User: The target is a restriction endonuclease from Leifsonia sp. Leaf264: MELDNHDHHLAYRLLGVGSTDGQSIDRHQNTGRFLYRHAGSLMEEVTIACFAHAFPGSGKQMIDNTVGTKPAQFEIDCLVGQDAIEIKWRDATTDGDHVSKELARLTTIAAAGLRPVRLMYFEPQRQQARKIQGRLRESYLQSGGEYHSGDDAWIYVESRTTVDLRSVLEDLSSHLR

The starting minibinder, 63 residues long, is: MPVGDLTDRELRYLERFAIIYVRFAEQFLARAPDDPRSRRVAERLQRKADEVEREIREARRRR

A model of the two together, with the target as the first chain:
């Protein structure tokens, strides 16, 4: 089954988004875009907070695109020393255009002398998404980088920062109404 | 992009986002209340909560 299940994304559980809310959200496309924007900002900010605490000065950084002209710059979600961390909180993997843009970003990061790191707080569920992410994983590893998905992403954050981010967010989720 | 007219449900989601930022800031302070690193990070998260609270106030004025 390759359904987008809102319940498996922790950011949605924090918001109290269940299957009933998910059906209503699908009818109101603007609400879905609203939630994606704010949930993404939340997941980025709490992740950056963990790294900025452990490694002062860590955070968002812009680098010039050295592969093409669009976009003119790429945003690094969290630069920690030489580690350029990309944070993904939900599976939005699509066909080949997505791969080409991600590879250009990866190439630019590597050319800047940075170590690319991908954090995905989920495992891809759809067969096509798994294939695309598998290619991307190989490219990260070939560039001397790291690729952490699902449980490994949460473990990576804890091992680097001493913060069990997953447990903190799960505890917050259980206490919110 | 301006916040336009938000539904009651969207306002409740914004309120939860603000609470989550505050609660997460409290986690850093609780771990080490005298640590300057914890204070700086908690202040950053509080500023994000304040940004969301301003969005809520603006949305309420438009209703």
């Amino acid at each position: 089954m390759e359904l987008d299940n809102h319940d498996h994304h922790l950011a949605y559980r924090l918001l109290g988004v269940g299957s009933t809310d998910g059906q209503s959200i699908d009818r109101h496309q603007n609400t879905g875009r609203f939630l994606y924007r704010h949930a993404g900002s939340l997941m980025e900010e709490v992740t950056i907070a963990c790294f900025a605490h452990a490694f002062p000065g860590s955070g968002k950084q812009m680098i010039d695109n050295t592969v093409g002209t669009k976009p003119a710059q790429f945003e690094i979600d969290c630069l920690v020393g030489q580690d350029a961390i990309e944070i993904k909180w939900r599976d939005a993997t699509t066909d080949g255009d997505h791969v080409s843009k991600e590879l250009a970003r990866l190439t630019t990061i590597a050319a800047a002398g940075l170590r690319p790191v991908r954090l995905m707080y989920f495992e891809p569920q759809r067969q096509q998404a798994r294939k695309i992410q598998g290619r991307l994983r190989e490219s990260y590893l070939q560039s001397g980088g790291e690729y952490h998905s699902g449980d490994d992403a949460w473990i990576y954050v804890e091992s680097r920062t001493t913060v069990d981010l997953r447990s903190v967010l799960e505890d917050l989720s259980s206490h919110l109404r | 992009m301006p916040v336009g007219d938000l539904t009651d449900r969207e306002l409740r989601y914004l309120e939860r986002f603000a609470i989550i930022y505050v609660r997460f800031a409290e986690q850093f302070l609780a771990r080490a209340p005298d640590d300057p690193r914890s204070r700086r990070v908690a202040e950053r998260l509080q500023r994000k909560a304040d940004e969301v609270e301003r969005e809520i106030r603006e949305a309420r004025r438009r209703r």

Where do they meet?

Reply: Two binder helices lie against a mostly helical surface. Helix 1 covers hydrophobic target residues including L15, L42, V168, L172 and L176, while helix 2 passes target H38, E45 and H53. Every structure and outcome here is computed rather than measured.

User: Each trial mutates the current lead, the best binder so far. What does Y13F do?

Reply: Y13, in helix 1, rests on target V17 and L35. The mutant ties with the start in silico and is not kept. F13 holds both contacts and adds target L15 and I25, so the hydroxyl seems dispensable.

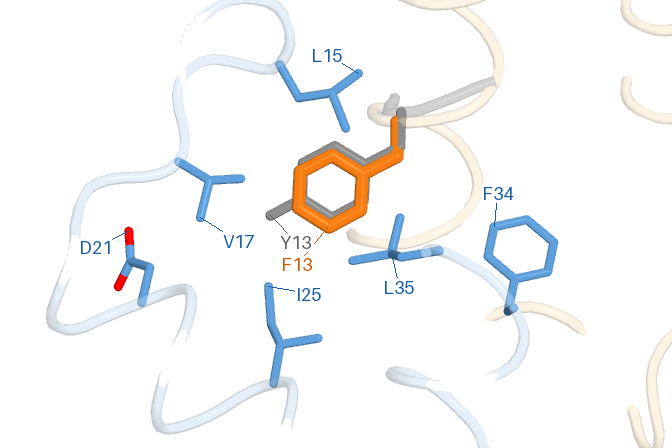
Y13F near target L15, V17, I25 and L35, with the old side chain gray, the new one orange and target residues blue. Each close-up shows one of several predicted models, with close polar atoms joined by dashes; only those that persist from model to model count as bonds in the text.

User: And R16H?

Reply: R16, in helix 1, hydrogen-bonds to the backbone of target L14, L15 and R177 and touches L176. The prediction is essentially unchanged. H16 keeps only target L176, though a new salt bridge from binder R9 to target D21 may compensate.

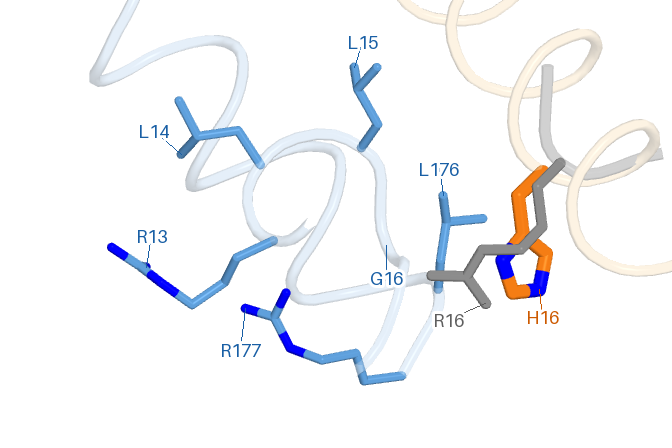
R16H beside target L14, L15, L176 and R177.

User: What about E55D?

Reply: E55, in helix 2, hydrogen-bonds to target H38. This trial also comes out level. D55 retains that bond and touches target F34, suggesting that a shorter acid suffices.

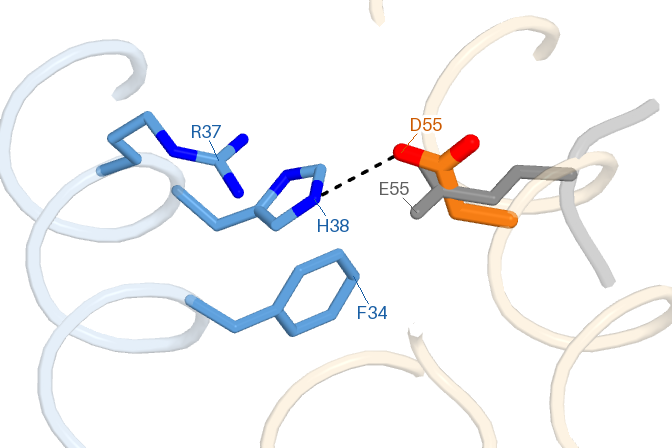
E55D beside target F34 and H38.

User: How does R44Y fare?

Reply: R44, in helix 2, forms a salt bridge with target E45. The mutant underperforms in silico. Y44 hydrogen-bonds to the same glutamate, but a neutral hydroxyl is probably a poor substitute for a positive charge.

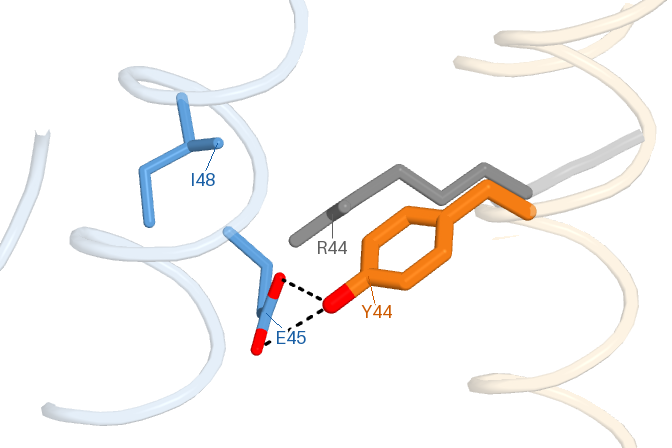
R44Y beside target E45 and I48.

User: What about E10F+R16M+Y21I+R44N?

Reply: E10 hydrogen-bonds to target T31, R16 and Y21 bond to the target backbone, and R44 pairs with target E45. In silico, the combination underperforms by a wide margin. F10 touches target I25 and T31, M16 target L15 and L176, and I21 target L42, while N44 has no stable partner. Losing those polar bonds together probably hurts, though no single mutation can be blamed.

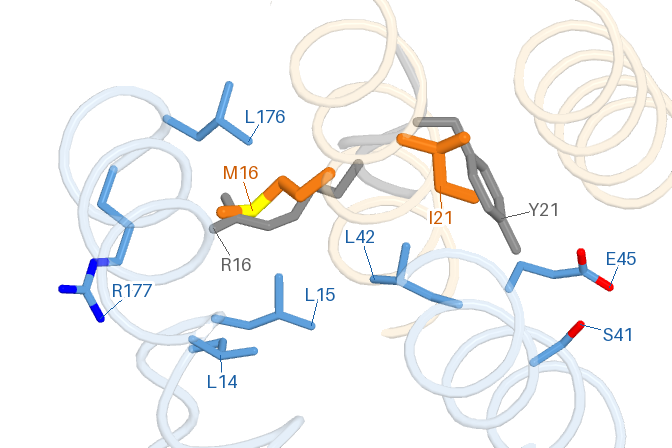
R16M and Y21I near target L15, L42, E45 and L176.

User: And R16N?

Reply: R16 bonds to the backbone of target L14, L15 and R177. The mutant outperforms the start in silico and becomes the current lead. N16 touches just target L176, and binder E10 shifts from target F34 to L35. The arginine's bonds appear unnecessary, but the contacts don't explain why asparagine beats histidine.

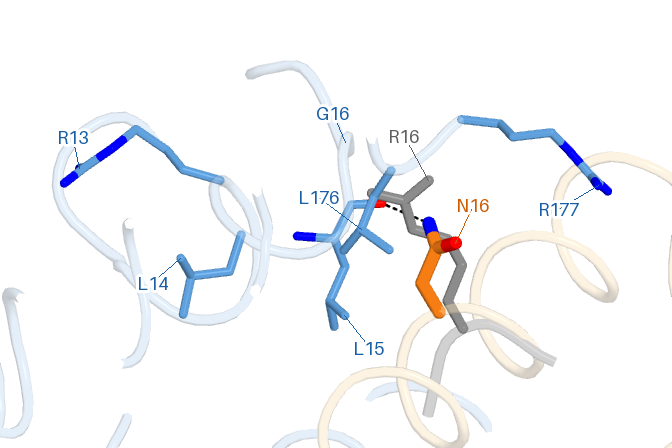
R16N beside target L14, L15, L176 and R177.

User: What does F24M do?

Reply: F24, in helix 1, sits among target V46, C50, L165, V168 and L172. The mutant matches the current lead in silico and is set aside. M24 still reaches target V46, V168 and L172, so a flexible hydrophobic chain can apparently replace the ring.

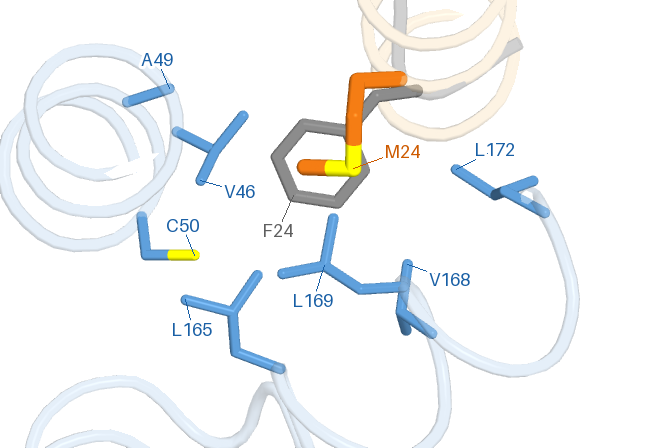
F24M among target V46, C50, L165, V168 and L172.

User: And Y13F on this background?

Reply: Here Y13 touches target V17, I25 and L35 and hydrogen-bonds to D21. The computed result is a tie, so tyrosine stays. F13 keeps the packing without the bond, and binder N16 gains a bond to the backbone of target R177. Again the hydroxyl looks optional.

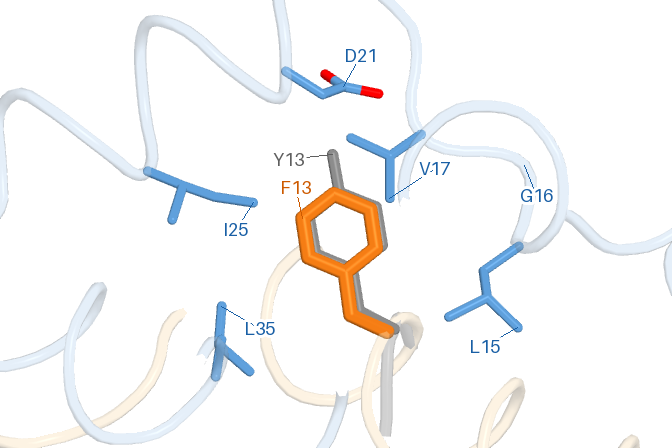
Y13F near target V17, D21, I25 and L35.

User: How about F24L?

Reply: F24 spans the target pocket from V46 and C50 to L165, V168 and L172. Leucine underperforms in silico. It meets only target V46 and L172, probably because it reaches less far than phenylalanine or methionine.

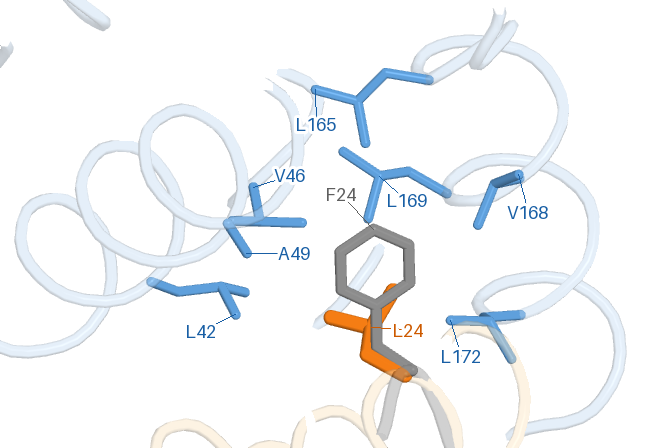
F24L among target V46, L165, V168 and L172.

User: What happens with L14M+I19V+I20V+D35Y?

Reply: Binder L14 lies against target F34, L35 and H38, I19 against target L176, and I20 against target L42 and L176. The binder's loop residue D35 grazes target H53. This set underperforms heavily in silico. M14 and V19 keep their partners, but V20 loses target L176, Y35 finds no lasting contact, and binder V41 leaves target H53. Thinner packing may contribute, but the cause is not isolated.

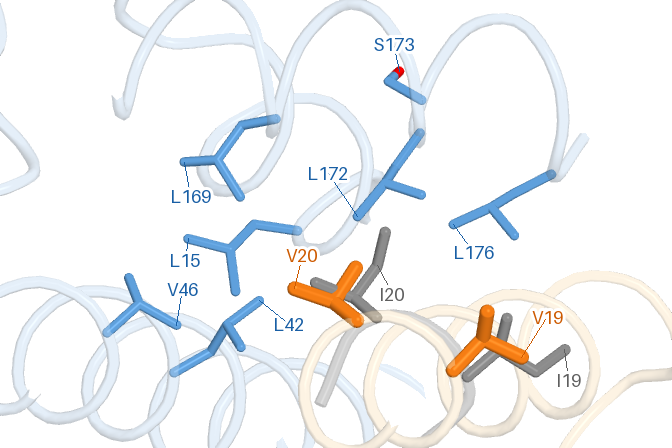
I20V and I19V near target L42, L172 and L176.

User: And I20L+F24E+R37K+E55Q?

Reply: I20 touches target L42 and L176, F24 fills the hydrophobic pocket, binder R37 leans on target P56, and E55 bonds to target H38. The variant falls far below the current lead in silico. L20 adds contacts, and K37 and Q55 preserve theirs, but E24 retains only target V46. A charge in that oily pocket is the likeliest cost.

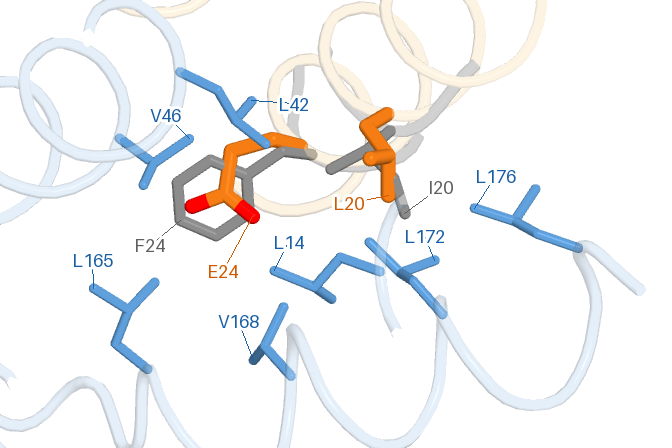
I20L and F24E near target L42, V46, V168 and L172.

User: What about R37A?

Reply: Binder R37, in helix 2, rests on target P56. The prediction hardly moves, and the current lead stands. A37 touches target H53 instead, suggesting that the long, charged side chain adds little.

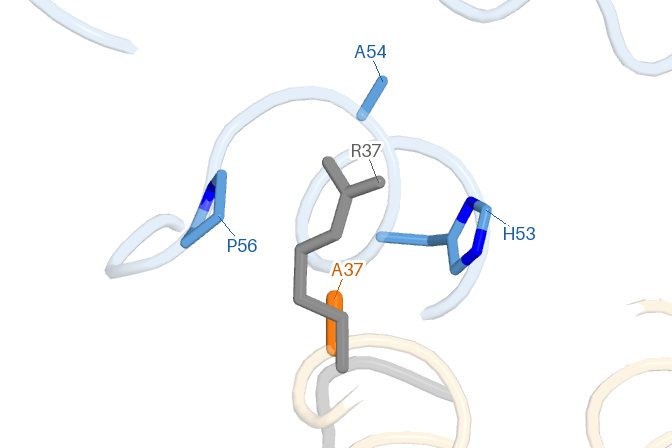
R37A beside target H53 and P56.

User: How does N16H+F17Y+R23Q+R37Y do?

Reply: N16 touches target L176, and F17 sits among target L15, H38, A39 and L42. R23 bonds to the backbone of target L172 and S174, and binder R37 meets target P56. Together the mutations underperform in silico. The packing at these positions survives, and Y17 adds a backbone bond to target L15, but Q23 loses its bonds, as does binder S38 with target H53. Those losses, or a hydroxyl in hydrophobic surroundings, could be responsible.

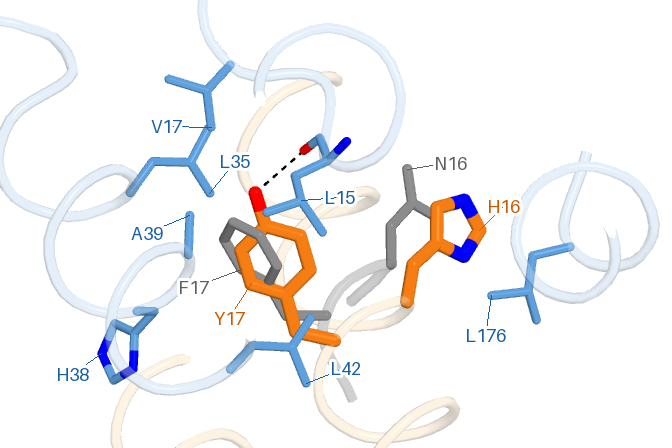
F17Y and N16H near target L15, H38, L42 and L176.

User: And Y13I+F24M+Q27W+K48F?

Reply: Y13 contacts target V17, D21, I25 and L35, and F24 occupies its pocket. Q27 touches target L172, and K48, in helix 2, target E45. This combination outperforms in silico, and all four mutations join N16 in the current lead. I13 meets target L15 and L35, M24 target L165, V168 and L172, and F48 target E45. W27 reaches target V163 and V168, plausibly extending the hydrophobic interface. F24M alone is neutral, so the gain probably involves the other mutations.

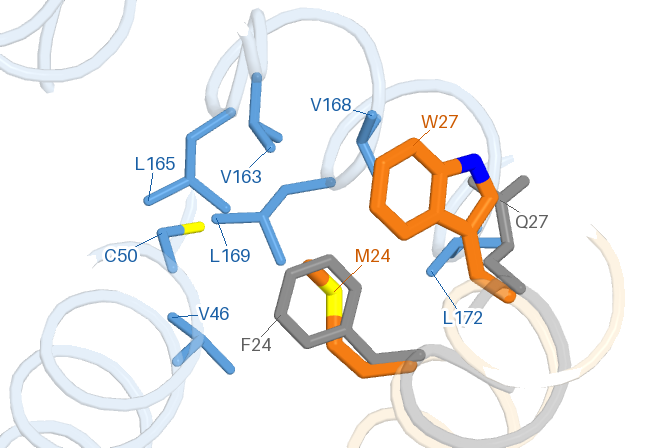
F24M and Q27W near target V163, L165, V168 and L172.

User: What about E10S+I20V+R37I+F48Y?

Reply: E10 touches target T31 and L35, and I20 target L42, L172, S173 and L176. Binder R37 meets target H53 and P56, and F48 target E45. The variant draws level in silico and is not adopted. S10 keeps target L35, V20 only target L42, and I37 both partners. Y48 adds a hydrogen bond to target E45, which may offset the lost packing.

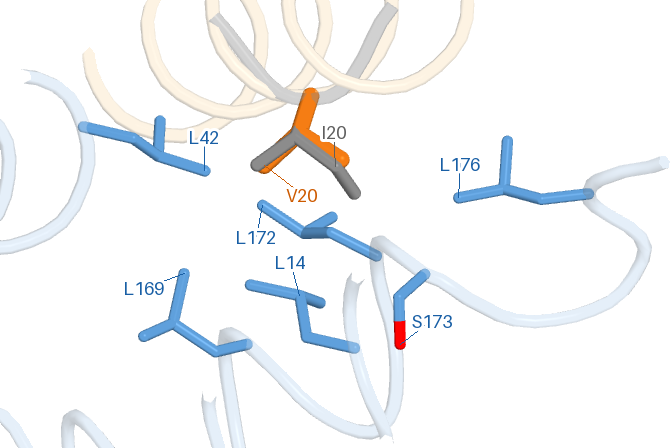
I20V near target L42, L172, S173 and L176.

User: And R12Q?

Reply: R12, in helix 1, lies against target R177. Glutamine makes no clear predicted difference, so arginine stays. Q12 keeps that contact, and binder R9 gains a bond to the same residue's backbone. Charge here seems unimportant.

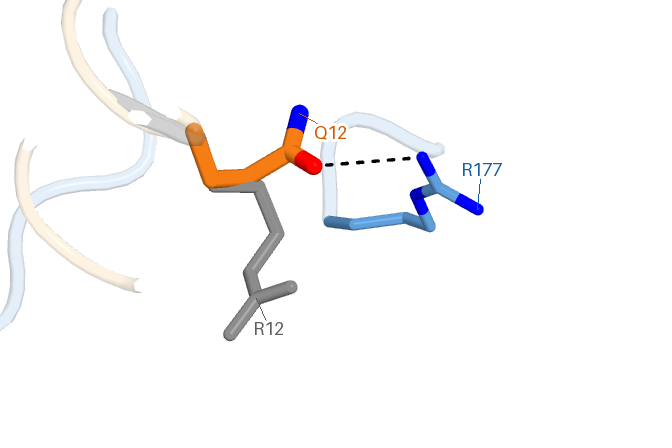
R12Q beside target R177.

User: What does E10D+I20T+F48V+E55Y do?

Reply: E10 meets target T31 and L35, I20 the patch around target L42 and L176, F48 target E45, and E55 target F34 and H38. In silico, this trial underperforms. D10 only brushes the target, T20 keeps just target L42, V48 stays on target E45, and Y55 loses the hydrogen bond to target H38. Several small losses probably add up.

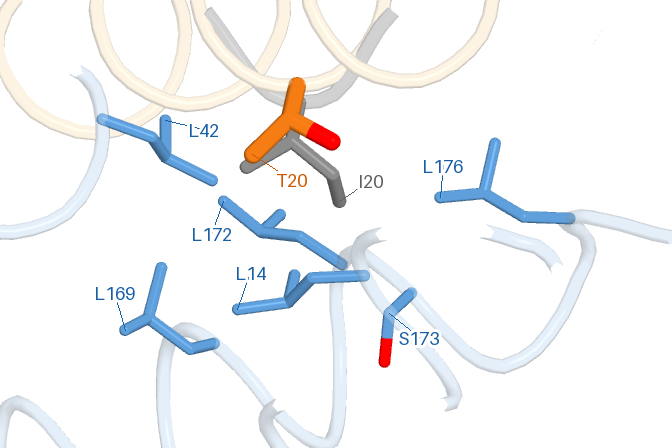
I20T near target L42, L172, S173 and L176.

User: How about N16S+F28K+R44M+F48L?

Reply: N16 touches target L176, F28 in helix 1 covers target A49, C50 and H53, and R44 and F48 meet target E45. The variant underperforms severely in silico. Its placement is too uncertain to read contacts from. Putting a charge on a hydrophobic patch and removing the salt bridge are both plausible causes.

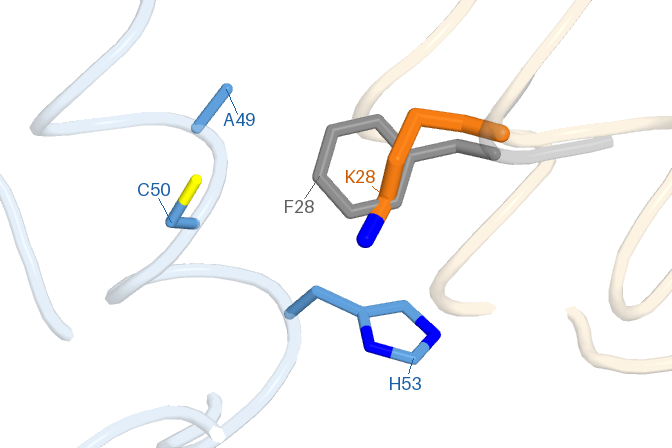
F28K with target A49, C50 and H53.

User: And R9I+I13K+L14Y+L45W?

Reply: R9 bonds to the backbone of target G16, and I13 touches target L15 and L35. Binder L14 meets target F34 and H38, and L45 target E45 and A49. The set underperforms the current lead in silico. I9 makes little contact, yet K13 forms a salt bridge with target D21, Y14 adds target L35, and W45 hydrogen-bonds to target E45. Meanwhile binder M24 loses target L165 and V168, which may outweigh those gains.

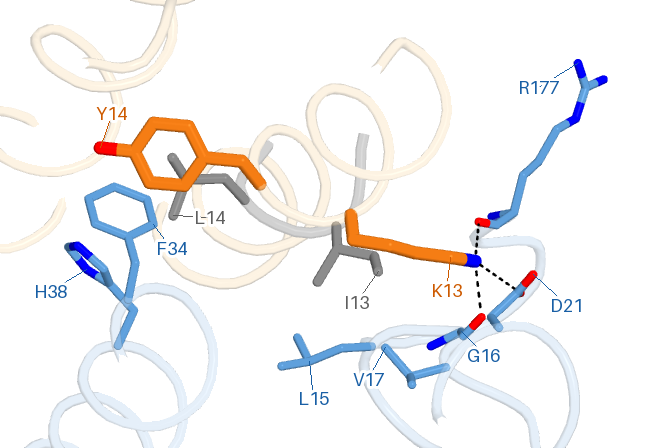
I13K and L14Y near target G16, D21, F34 and H38.

User: Which design is best overall?

Reply: The one carrying Y13I+R16N+F24M+Q27W+K48F, which outperforms the start in silico and has a confidently predicted interface: MPVGDLTDRELRILENFAIIYVRMAEWFLARAPDDPRSRRVAERLQRFADEVEREIREARRRR

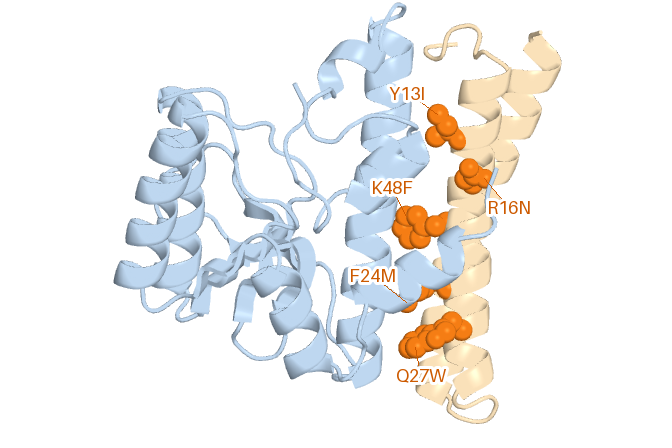
The final complex, with the target pale blue, the binder pale orange and side chains that differ from the start as orange spheres.

User: What does this target want from a binder?

Reply: The predictions favor a hydrophobic face on helix 1: F17 and I20 around target L42, phenylalanine or methionine at 24 reaching target V168, and F28 over target A49 and C50. Binder I13, W27 and F48 are favored as a group with M24. At binder position 16, asparagine beats arginine and histidine. On helix 2, the predictions favor arginine at 44 opposite target E45, and accept either acid at 55 beside target H38. Binder positions 12 and 37 look tolerant.

They argue against leucine at 24 and tyrosine at 44. Less certainly, since the evidence comes from combined mutations, they also disfavor charges at 24 or 28 and trading hydrophobic packing for extra polar bonds.